# Mutational analysis of an antibody Fv against a bacterial carrier domain

The most distinctive residue of this site is a serine, set in an Asp-Ser-Phe stretch of the target. In carrier domains, the conserved serine of this motif typically holds the phosphopantetheine arm. The target is a carrier domain-containing protein from an Anaerolineae bacterium, and the binder is an antibody Fv made of a heavy chain (HC) and a light chain (LC).

Target sequence: MTEEAIYGRLRTFICQELLHRPNYPLEPETSLIAGGLIDSFSLVQIGFFVEDEFQVRIPDKDFNVENLDTLQAISHYVVKALHR

Starting design: VH: QVQLQQSDAELVKPGASVKISCKASGYTFTYAYIHWVKQKPEQGLEWIGYINLKSGKTKYNEKFKGKATLTADKSSSTAYMQLNSLTSEDSAVYFCKMFSLDYWGQGTTLTVSS VL: DIVMTQSQKFMSTSLGNRVSVTCKASQNIGNFLAWFQQKPGQSPKTLIYSASRRASGVPDRFTGSGSGTDFTLTINNVQSEDLAEYFCQQLLSRHLTFGGGTKLEIK

A model of the two together, with the target as the first chain:
Amino acid sequence: MTEEAIYGRLRTFICQELLHRPNYPLEPETSLIAGGLIDSFSLVQIGFFVEDEFQVRIPDKDFNVENLDTLQAISHYVVKALHR
Amino acid sequence: QVQLQQSDAELVKPGASVKISCKASGYTFTYAYIHWVKQKPEQGLEWIGYINLKSGKTKYNEKFKGKATLTADKSSSTAYMQLNSLTSEDSAVYFCKMFSLDYWGQGTTLTVSS
Amino acid sequence: DIVMTQSQKFMSTSLGNRVSVTCKASQNIGNFLAWFQQKPGQSPKTLIYSASRRASGVPDRFTGSGSGTDFTLTINNVQSEDLAEYFCQQLLSRHLTFGGGTKLEIK
Repeated sequence: MTEEAIYGRLRTFICQELLHRPNYPLEPETSLIAGGLIDSFSLVQIGFFVEDEFQVRIPDKDFNVENLDTLQAISHYVVKALHR
Repeated sequence: QVQLQQSDAELVKPGASVKISCKASGYTFTYAYIHWVKQKPEQGLEWIGYINLKSGKTKYNEKFKGKATLTADKSSSTAYMQLNSLTSEDSAVYFCKMFSLDYWGQGTTLTVSS
Repeated sequence: DIVMTQSQKFMSTSLGNRVSVTCKASQNIGNFLAWFQQKPGQSPKTLIYSASRRASGVPDRFTGSGSGTDFTLTINNVQSEDLAEYFCQQLLSRHLTFGGGTKLEIK
């Protein structure tokens, strides 16, 4: 699965299911949690989505704002996990 | 505006099964996750598991594997929880919740009475 | 699993007082903690998310503090409508867990 496909699915999930704004102009570097766009409830839900859609479990030690605060960062993490 | 509407209270006998519904409305969902939570009087809240309304993918708290079965109807945006082999320990209020949006269903009271 | 402990099962207070409800996590959860209020016969309502951020519509007399393992919900100027159970939830582990709850009674 390509990074572009992973990015697209994550973007759709965040915009549609977390923001309820399917056409929200979410950019790859937009700060999700630290910028206040979504809350900590939403971040844990992203964790469930990533596990379900990509069969990638994010360990609790990596599950933080430093690693997962942007669409680009999450997508990169998933791609790395899939290619290990 | 998102709403979660749960089915009515149930009074059932031990050993029976029950199926509780949770209908999501007010938005078109692609990857909606519905979580289920058990609340016994004076014992607090326990997470049961979740289901994705579109994919039907599930995850369970190990404590509830074999007790609870989560299903969904994609066309009606309705999640279901079936509870099997009921005992008095299953008497509780059960909530569905859209975790990321802090929307709670109104609760479904299950009473298991001999 | 991350165990969430609320050592105070019951608290009693008077109108206008300050009360503090505590919650302890069995491991570091950063600020991935929420506080809920549940009035008798009602669904839970979020008061605080991200340990210290008030949810929309929550009066400013409710404040959350702490990070890591020790968290506090403080209710200033307690009002009669604050009669409820208060509980915390950790949001770091995808195996979701809740505190046991603290019932606030108002004399």

Binder residues always carry the prefix HC or LC, and residues without one belong to the target. Numbering is sequential along each chain. The structures are modelled, and every gain, loss or null result below is a computed estimate, not a measurement.

In the starting model, LC Phe32 packs on the motif serine, Ser40, while other light-chain residues surround Phe41. The heavy chain covers Phe13, Phe48 and the acidic run Glu51-Asp52. Each design below applies its mutations to the running best, which at first is the starting design.

## 1. HC Y27F/LC R94Y

HC Tyr27, in CDR-H1, packs on His20. LC Arg94, in CDR-L3, packs on Gly47, Phe48, Ile58 and Phe63, hydrogen-bonds to the backbone of Ile58 and forms a salt bridge with Asp60, although Arg57 lies close by with like charge. According to the prediction, the HC Y27F/LC R94Y variant binds the target worse than the running best, which stays unchanged. The new side chains are not placed reliably. Tyrosine cannot replace the charge that faces Asp60, which may contribute, but the two mutations are not separated.

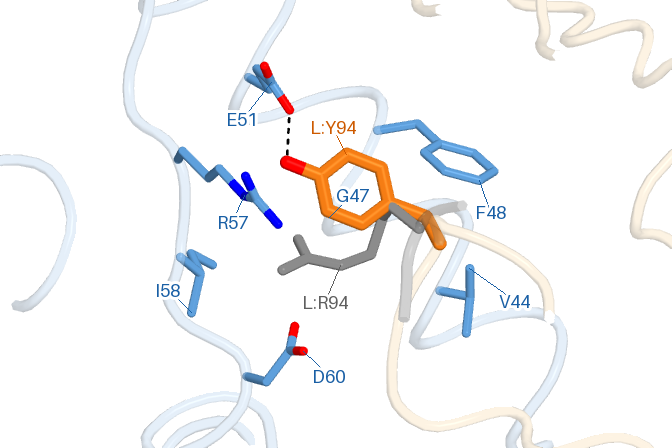
Close-up of LC R94Y, with the old side chain gray, the new one orange and the target's residues, including Phe48, Ile58 and Asp60, blue. These views use one predicted model apiece and draw its polar contacts as dashes; the text counts only contacts that most of the models share.

## 2. HC S100N

HC Ser100, in CDR-H3, only grazes Leu18, Ser42 and Gln45. Set against the running best, HC S100N is predicted to underperform it, and the mutation is not kept. The model offers no trustworthy position for the asparagine, so the contacts leave the loss unexplained.

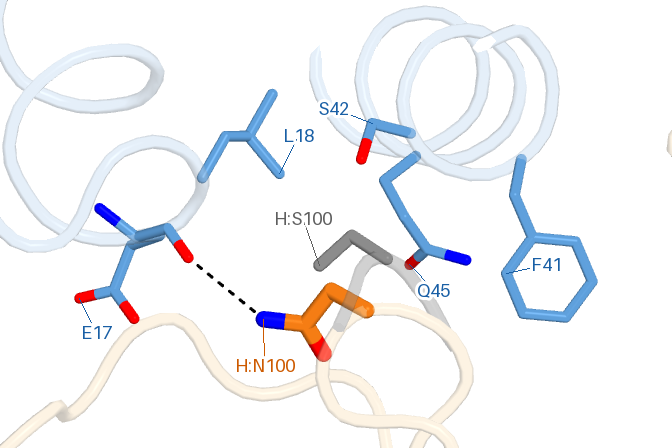
Close-up of HC S100N, with Glu17, Leu18, Phe41, Ser42 and Gln45 of the target.

## 3. LC N31D

LC Asn31, in CDR-L1, has no steady contact with the target. The LC N31D variant is expected to lose affinity for the target, so the running best stands. The pose of the aspartate is uncertain. A new negative charge may suit an acidic target poorly, but no contact confirms this.

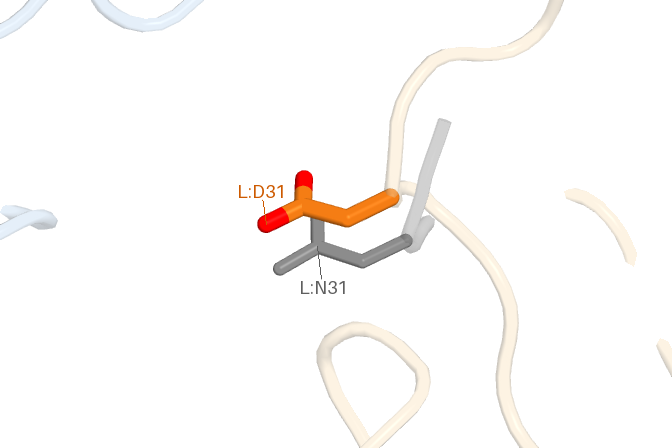
Close-up of LC N31D, where no target residue is close enough to be drawn.

## 4. HC F99I/LC R53K

HC Phe99, in CDR-H3, packs on Val44. LC Arg53, in CDR-L2, makes only marginal contact with Ile33, Ala34 and Gly36. Applied to the running best, HC F99I/LC R53K is predicted to be binding-neutral, and the running best is retained. HC Ile99 packs on Phe41 and Gln45, while LC Lys53 has no steady contact. One hydrophobic side chain replaces another at HC 99, which may be why little changes.

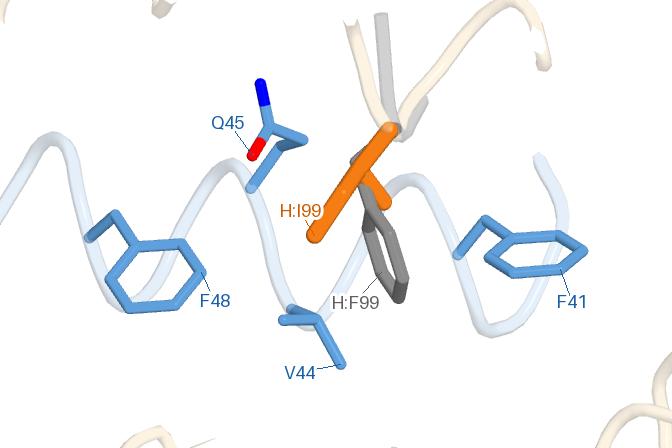
Close-up of HC F99I, with Phe41, Val44, Gln45 and Phe48 of the target.

## 5. HC N52Y/S100N

HC Asn52, in CDR-H2, has no steady target contact, and HC Ser100 again touches its neighbors only lightly. In terms of binding the target, HC N52Y/S100N presumably makes the binder far superior to the running best, and it becomes the new one. HC Tyr52 packs on Phe49 and Asp52 and hydrogen-bonds to Glu53. The side chain of HC Asn100 hydrogen-bonds to His20 and to the backbone of Glu17, and HC Lys54 gains a salt bridge with Glu53. Since HC S100N alone is predicted to be worse, the gain likely depends on HC Tyr52, alone or in combination.

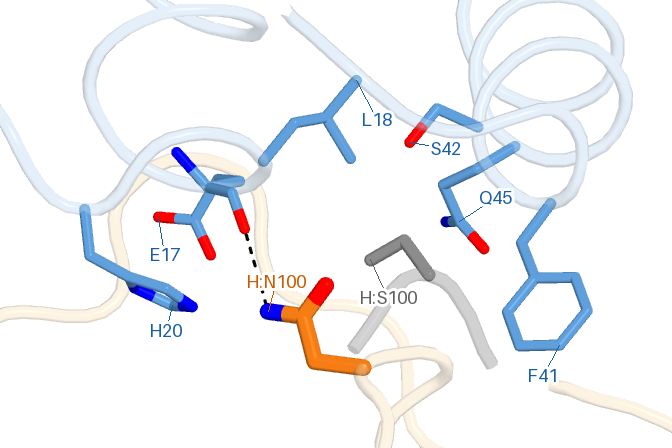
Close-up of HC S100N, with Glu17, Leu18, His20 and Gln45 among the target residues.

## 6. LC Y49R

LC Tyr49, a framework residue, packs on Asp39 and Phe41. The LC Y49R variant shows reduced predicted binding to the target and is not carried forward. LC Arg49 forms a salt bridge with Asp39 and still packs on Phe41, but HC Tyr33 no longer packs on Phe49. The new ion pair apparently does not repay the loss of the aromatic ring.

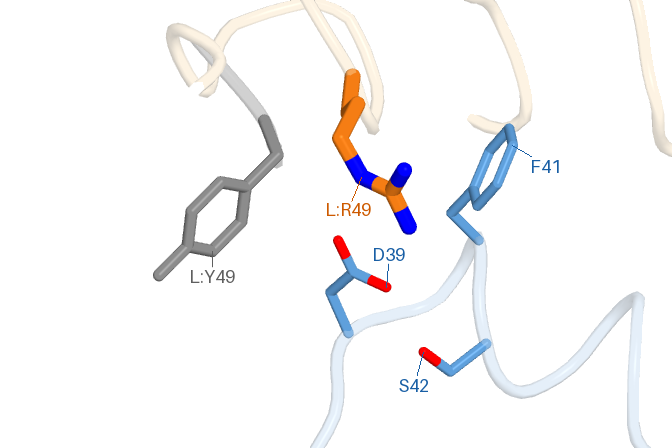
Close-up of LC Y49R, with Asp39, Phe41 and Ser42 of the target.

## 7. LC F32D/R94Y

LC Phe32, in CDR-L1, packs on Ser40, Leu43 and Val65. LC Arg94 keeps its salt bridge with Asp60 and packs on Phe48 and Phe63. According to the prediction, the LC F32D/R94Y variant binds the target far worse than the running best, which remains in place. Neither new side chain has a dependable pose. A charged aspartate probably fits poorly beside Leu43 and Val65, though the shares of the two mutations are unknown.

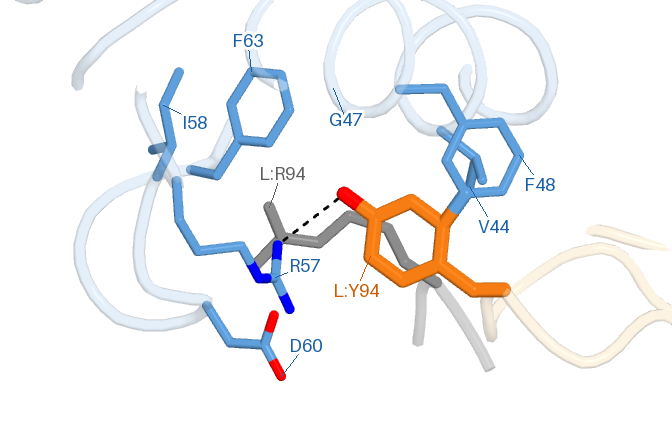
Close-up of LC R94Y, with Phe48, Ile58, Asp60 and Phe63 among the target residues.

## 8. HC Y103R/LC R94F

HC Tyr103, in CDR-H3, packs on His20, and LC Arg94 holds the same contacts as before. Set against the running best, HC Y103R/LC R94F is predicted to underperform it by a large margin, and it is dropped. The modelled positions of both replacements are unreliable. Phenylalanine cannot pair with Asp60 as arginine does, a plausible but unisolated cause.

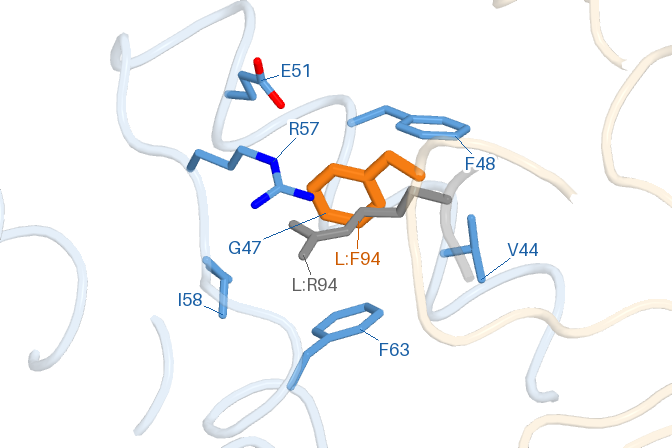
Close-up of LC R94F, with Phe48, Arg57, Ile58 and Phe63 among the target residues.

## 9. HC Y31W/Y50L

HC Tyr31, in CDR-H1, packs on Thr12, Phe13 and Phe49. HC Tyr50, in CDR-H2, packs on Phe48 and Asp52 and hydrogen-bonds to Asp52. The HC Y31W/Y50L variant is expected to lose much of its affinity for the target, and the running best is kept. No new contacts can be read with confidence. Leucine cannot form the side-chain hydrogen bond to Asp52, which may account for part of the loss.

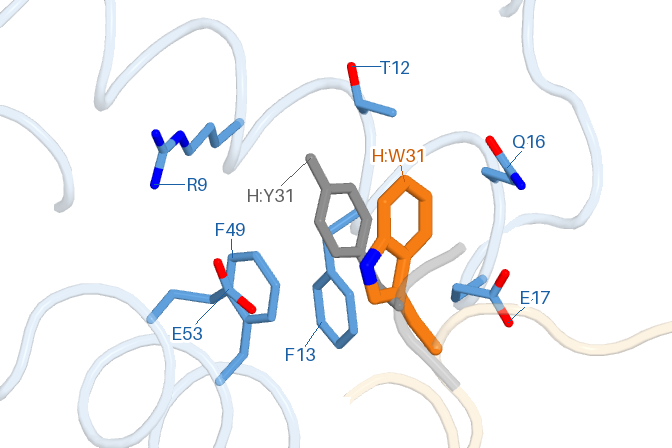
Close-up of HC Y31W, with Thr12, Phe13, Glu17 and Phe49 among the target residues.

## 10. LC H95Q

LC His95, in CDR-L3, has no steady contact with the target. Applied to the running best, LC H95Q is predicted to favor binding, and the variant becomes the new running best. LC Gln95 has no steady target contact either, so the interface does not explain the gain.

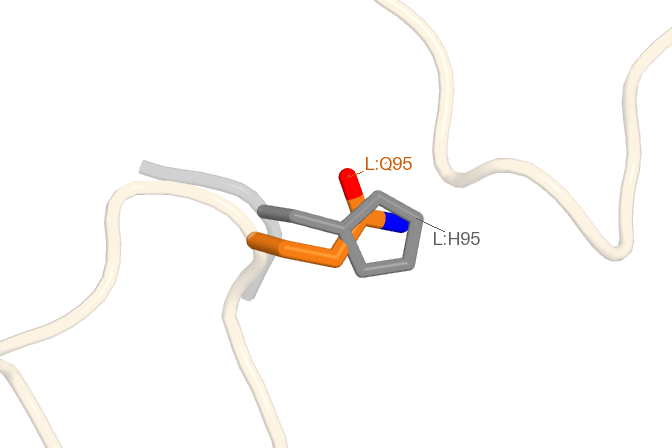
Close-up of LC H95Q, where no target residue is close enough to be drawn.

## 11. HC Y52I/N100F

HC Tyr52 packs on Phe49 and Asp52 and hydrogen-bonds to Glu53. HC Asn100 now sits lightly against Glu17, Leu18 and His20. In terms of binding the target, HC Y52I/N100F presumably makes the binder far inferior to the running best, which is unchanged. The model does not settle either side chain. Both replacements remove polar groups near polar target residues, a possible cause that cannot be divided between them.

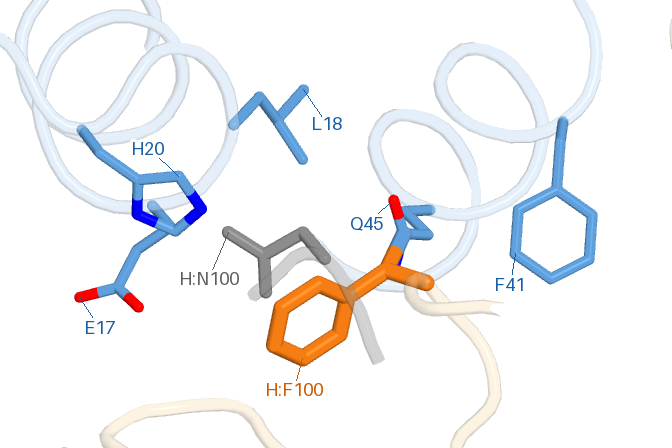
Close-up of HC N100F, with Glu17, Leu18, His20, Phe41 and Gln45 of the target.

## 12. HC T30I/Y31V

HC Thr30, in CDR-H1, brushes Gln16, and its neighbor HC Tyr31 packs on Thr12, Phe13 and Phe49. The HC T30I/Y31V variant shows strongly reduced predicted binding to the target and is set aside. Both new side chains make only slight contact with Glu17, and HC Tyr33 loses its packing on Phe49 and Asp52. The small valine probably cannot replace the aromatic contacts of HC Tyr31, though HC T30I may also matter.

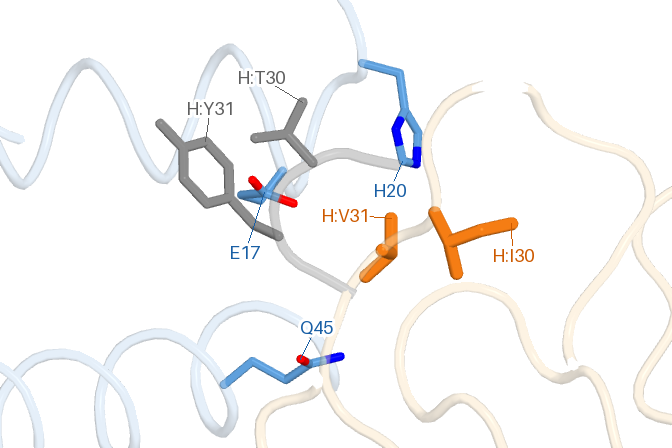
Close-up of HC T30I/Y31V, the old binder laid onto the new pose, with Glu17, His20 and Gln45 of the target.

## 13. HC Y33D/L101K

HC Tyr33, in CDR-H1, packs on Phe13, Gln45, Phe48, Phe49 and Asp52, and hydrogen-bonds to Asp52 and to the backbone of Phe48 and Phe49. HC Leu101, in CDR-H3, packs on His20. According to the prediction, the HC Y33D/L101K variant binds the target far worse than the running best, which is retained. The new poses are too uncertain to interpret. An aspartate at HC 33 would bring negative charge toward Asp52 and remove an aromatic ring, a likely but unisolated penalty.

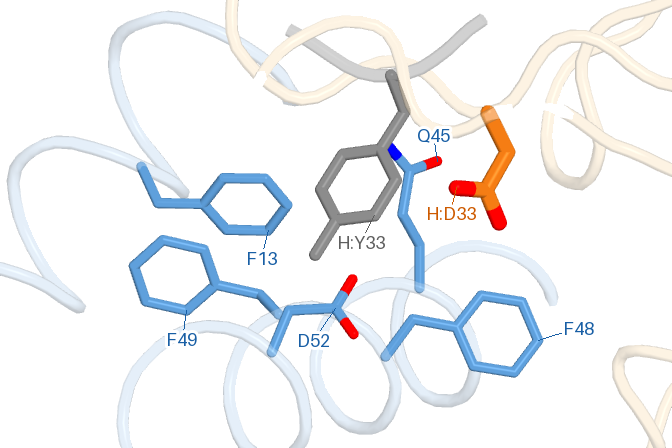
Close-up of HC Y33D, with Phe13, Gln45, Phe48, Phe49 and Asp52 of the target.

## 14. HC T30S/Y50R

HC Thr30 touches Gln16 only slightly, while HC Tyr50 packs on Phe48 and Asp52 and hydrogen-bonds to Asp52. Set against the running best, HC T30S/Y50R is predicted to underperform it by far, and neither mutation is kept. HC Arg50 packs on Phe48 and forms salt bridges with Glu51 and Asp52, whereas HC Ser30 has no steady contact. Added charge pairing seemingly fails to make up for the lost tyrosine, although HC T30S may contribute.

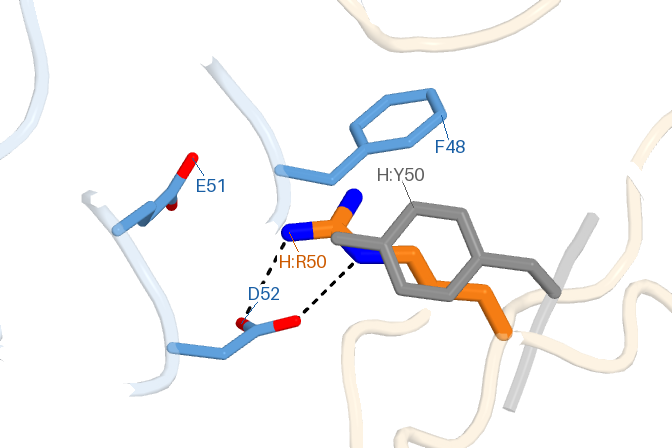
Close-up of HC Y50R, with Phe48, Glu51 and Asp52 of the target.

## 15. HC Y31I/Y52R

HC Tyr31 packs on Thr12, Phe13 and Phe49, and HC Tyr52 on Phe49 and Asp52, with a hydrogen bond to Glu53. The HC Y31I/Y52R variant is expected to lose affinity for the target by a large amount, leaving the running best as it is. HC Arg52 forms salt bridges with Glu17 and Glu53, but HC Lys54 loses its own with Glu53, and HC Ile31 merely skims Glu17. One ion pair thus seems partly to replace another while two aromatic rings disappear.

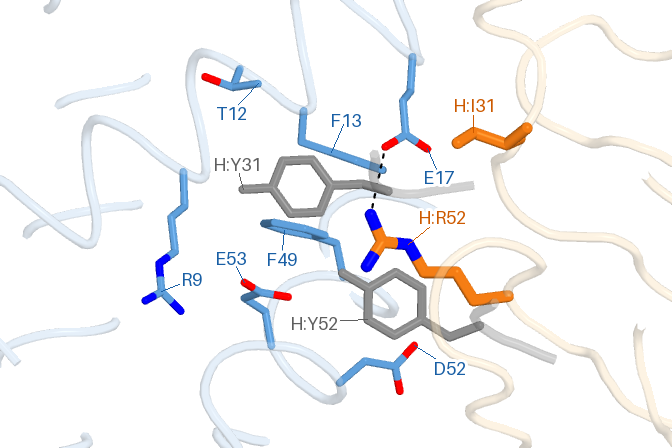
Close-up of HC Y31I/Y52R, with Phe13, Glu17, Phe49 and Glu53 among the target residues.

## 16. HC N100D/LC R94V

HC Asn100 lies lightly against Glu17, Leu18 and His20. LC Arg94 packs on Phe48 and Phe63 and forms its salt bridge with Asp60. Applied to the running best, HC N100D/LC R94V is predicted to disfavor binding strongly, and it is not adopted. Neither replacement is confidently placed. The pair adds a negative charge near Glu17 and removes a positive one near Asp60; either change could hurt.

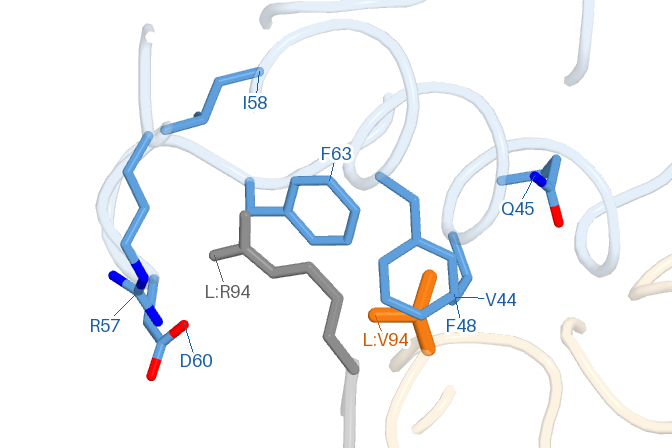
Close-up of LC R94V, the variant laid onto the earlier design's pose, with Phe48, Ile58, Asp60 and Phe63 among the target residues.

## 17. LC Y49R

This mutation returns, now on a background containing LC Gln95. LC Tyr49 still packs on Asp39 and Phe41. In terms of binding the target, LC Y49R presumably makes the binder inferior to the running best, which is maintained. LC Arg49 packs on both residues and adds a salt bridge with Asp39, yet HC Tyr33 again loses its packing on Phe49. As before, the ion pair does not appear to offset the lost aromatic ring.

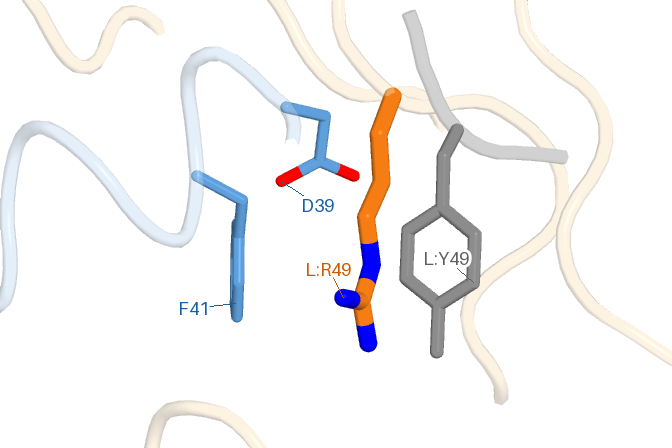
Close-up of LC Y49R, with Asp39 and Phe41 of the target.

## 18. HC T28Y/F99L

HC Thr28, in CDR-H1, has no steady target contact, and HC Phe99 packs on Phe41 and Gln45. The HC T28Y/F99L variant shows improved predicted binding to the target and becomes the running best. HC Tyr28 lightly touches Gln16, and HC Leu99 packs on Gln45 alone, while HC Tyr33 gives up its packing on Phe13. The contacts do not account for the gain, and the two mutations are not separated.

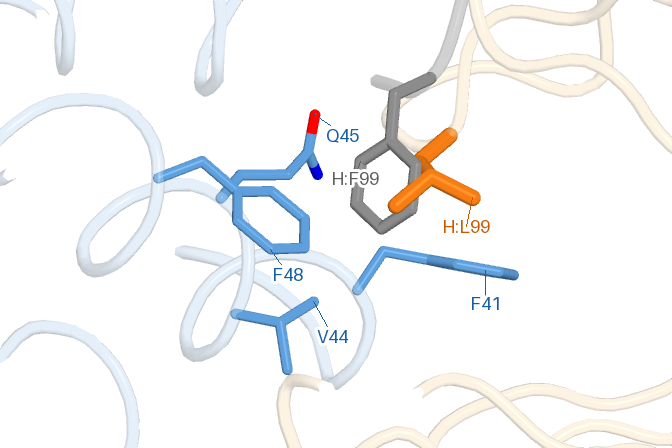
Close-up of HC F99L, with Phe41, Val44, Gln45 and Phe48 of the target.

## The overall best design

The overall best is design 18, which carries HC T28Y/N52Y/F99L/S100N and LC H95Q. It is predicted to bind far better than the starting design, and its modelled interface is confident.

Final design: VH: QVQLQQSDAELVKPGASVKISCKASGYYFTYAYIHWVKQKPEQGLEWIGYIYLKSGKTKYNEKFKGKATLTADKSSSTAYMQLNSLTSEDSAVYFCKMLNLDYWGQGTTLTVSS VL: DIVMTQSQKFMSTSLGNRVSVTCKASQNIGNFLAWFQQKPGQSPKTLIYSASRRASGVPDRFTGSGSGTDFTLTINNVQSEDLAEYFCQQLLSRQLTFGGGTKLEIK

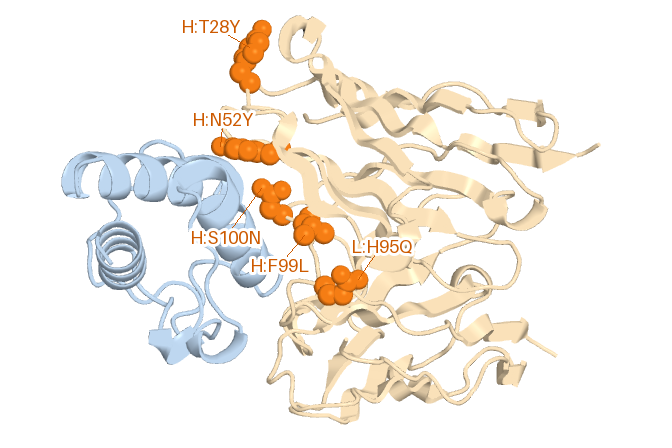
The whole final complex, with the target pale blue, the binder pale orange and the side chains that differ from the start shown as orange spheres.

## What this target wants from a binder

The predictions favor tyrosines on the heavy chain, where rings can pack on Phe13, Phe48 and Phe49 while hydroxyl groups meet Asp52 and Glu53. HC Tyr31, Tyr33, Tyr50 and Tyr52 fill this role, and every design that replaces one of them is predicted to be far worse, though always alongside a second mutation. HC Lys54, Lys57 and Lys59 complement the acidic Glu51-Asp52-Glu53 run, but no design tests them.

On the light chain, the predictions favor a positive, hydrogen-bonding side chain at LC 94, facing Asp60 and the backbone of Ile58. Tyrosine, phenylalanine and valine there all appear in losing designs, again never alone. LC Tyr49, beside Phe41, has firmer support, since its change to arginine is tested alone twice and is predicted to be worse both times. A hydrophobic LC Phe32 suits Leu43 and Val65, with the same doubt about paired mutations.

HC 100 depends on context: asparagine is unfavorable alone in the starting design but belongs to the strongly favored pair with HC Tyr52. HC 99 appears to tolerate aliphatic side chains, and glutamine at LC 95 is favored for reasons the contacts do not show.

What the predictions advise against is trading a well-packed tyrosine for a salt bridge. Arginine at LC 49, HC 50 and HC 52 gains ion pairs in the models, yet every design containing one of these changes falls behind. New negative charge is also best avoided, as aspartate accompanies a predicted loss at LC 31, LC 32, HC 33 and HC 100, with only LC 31 tested alone.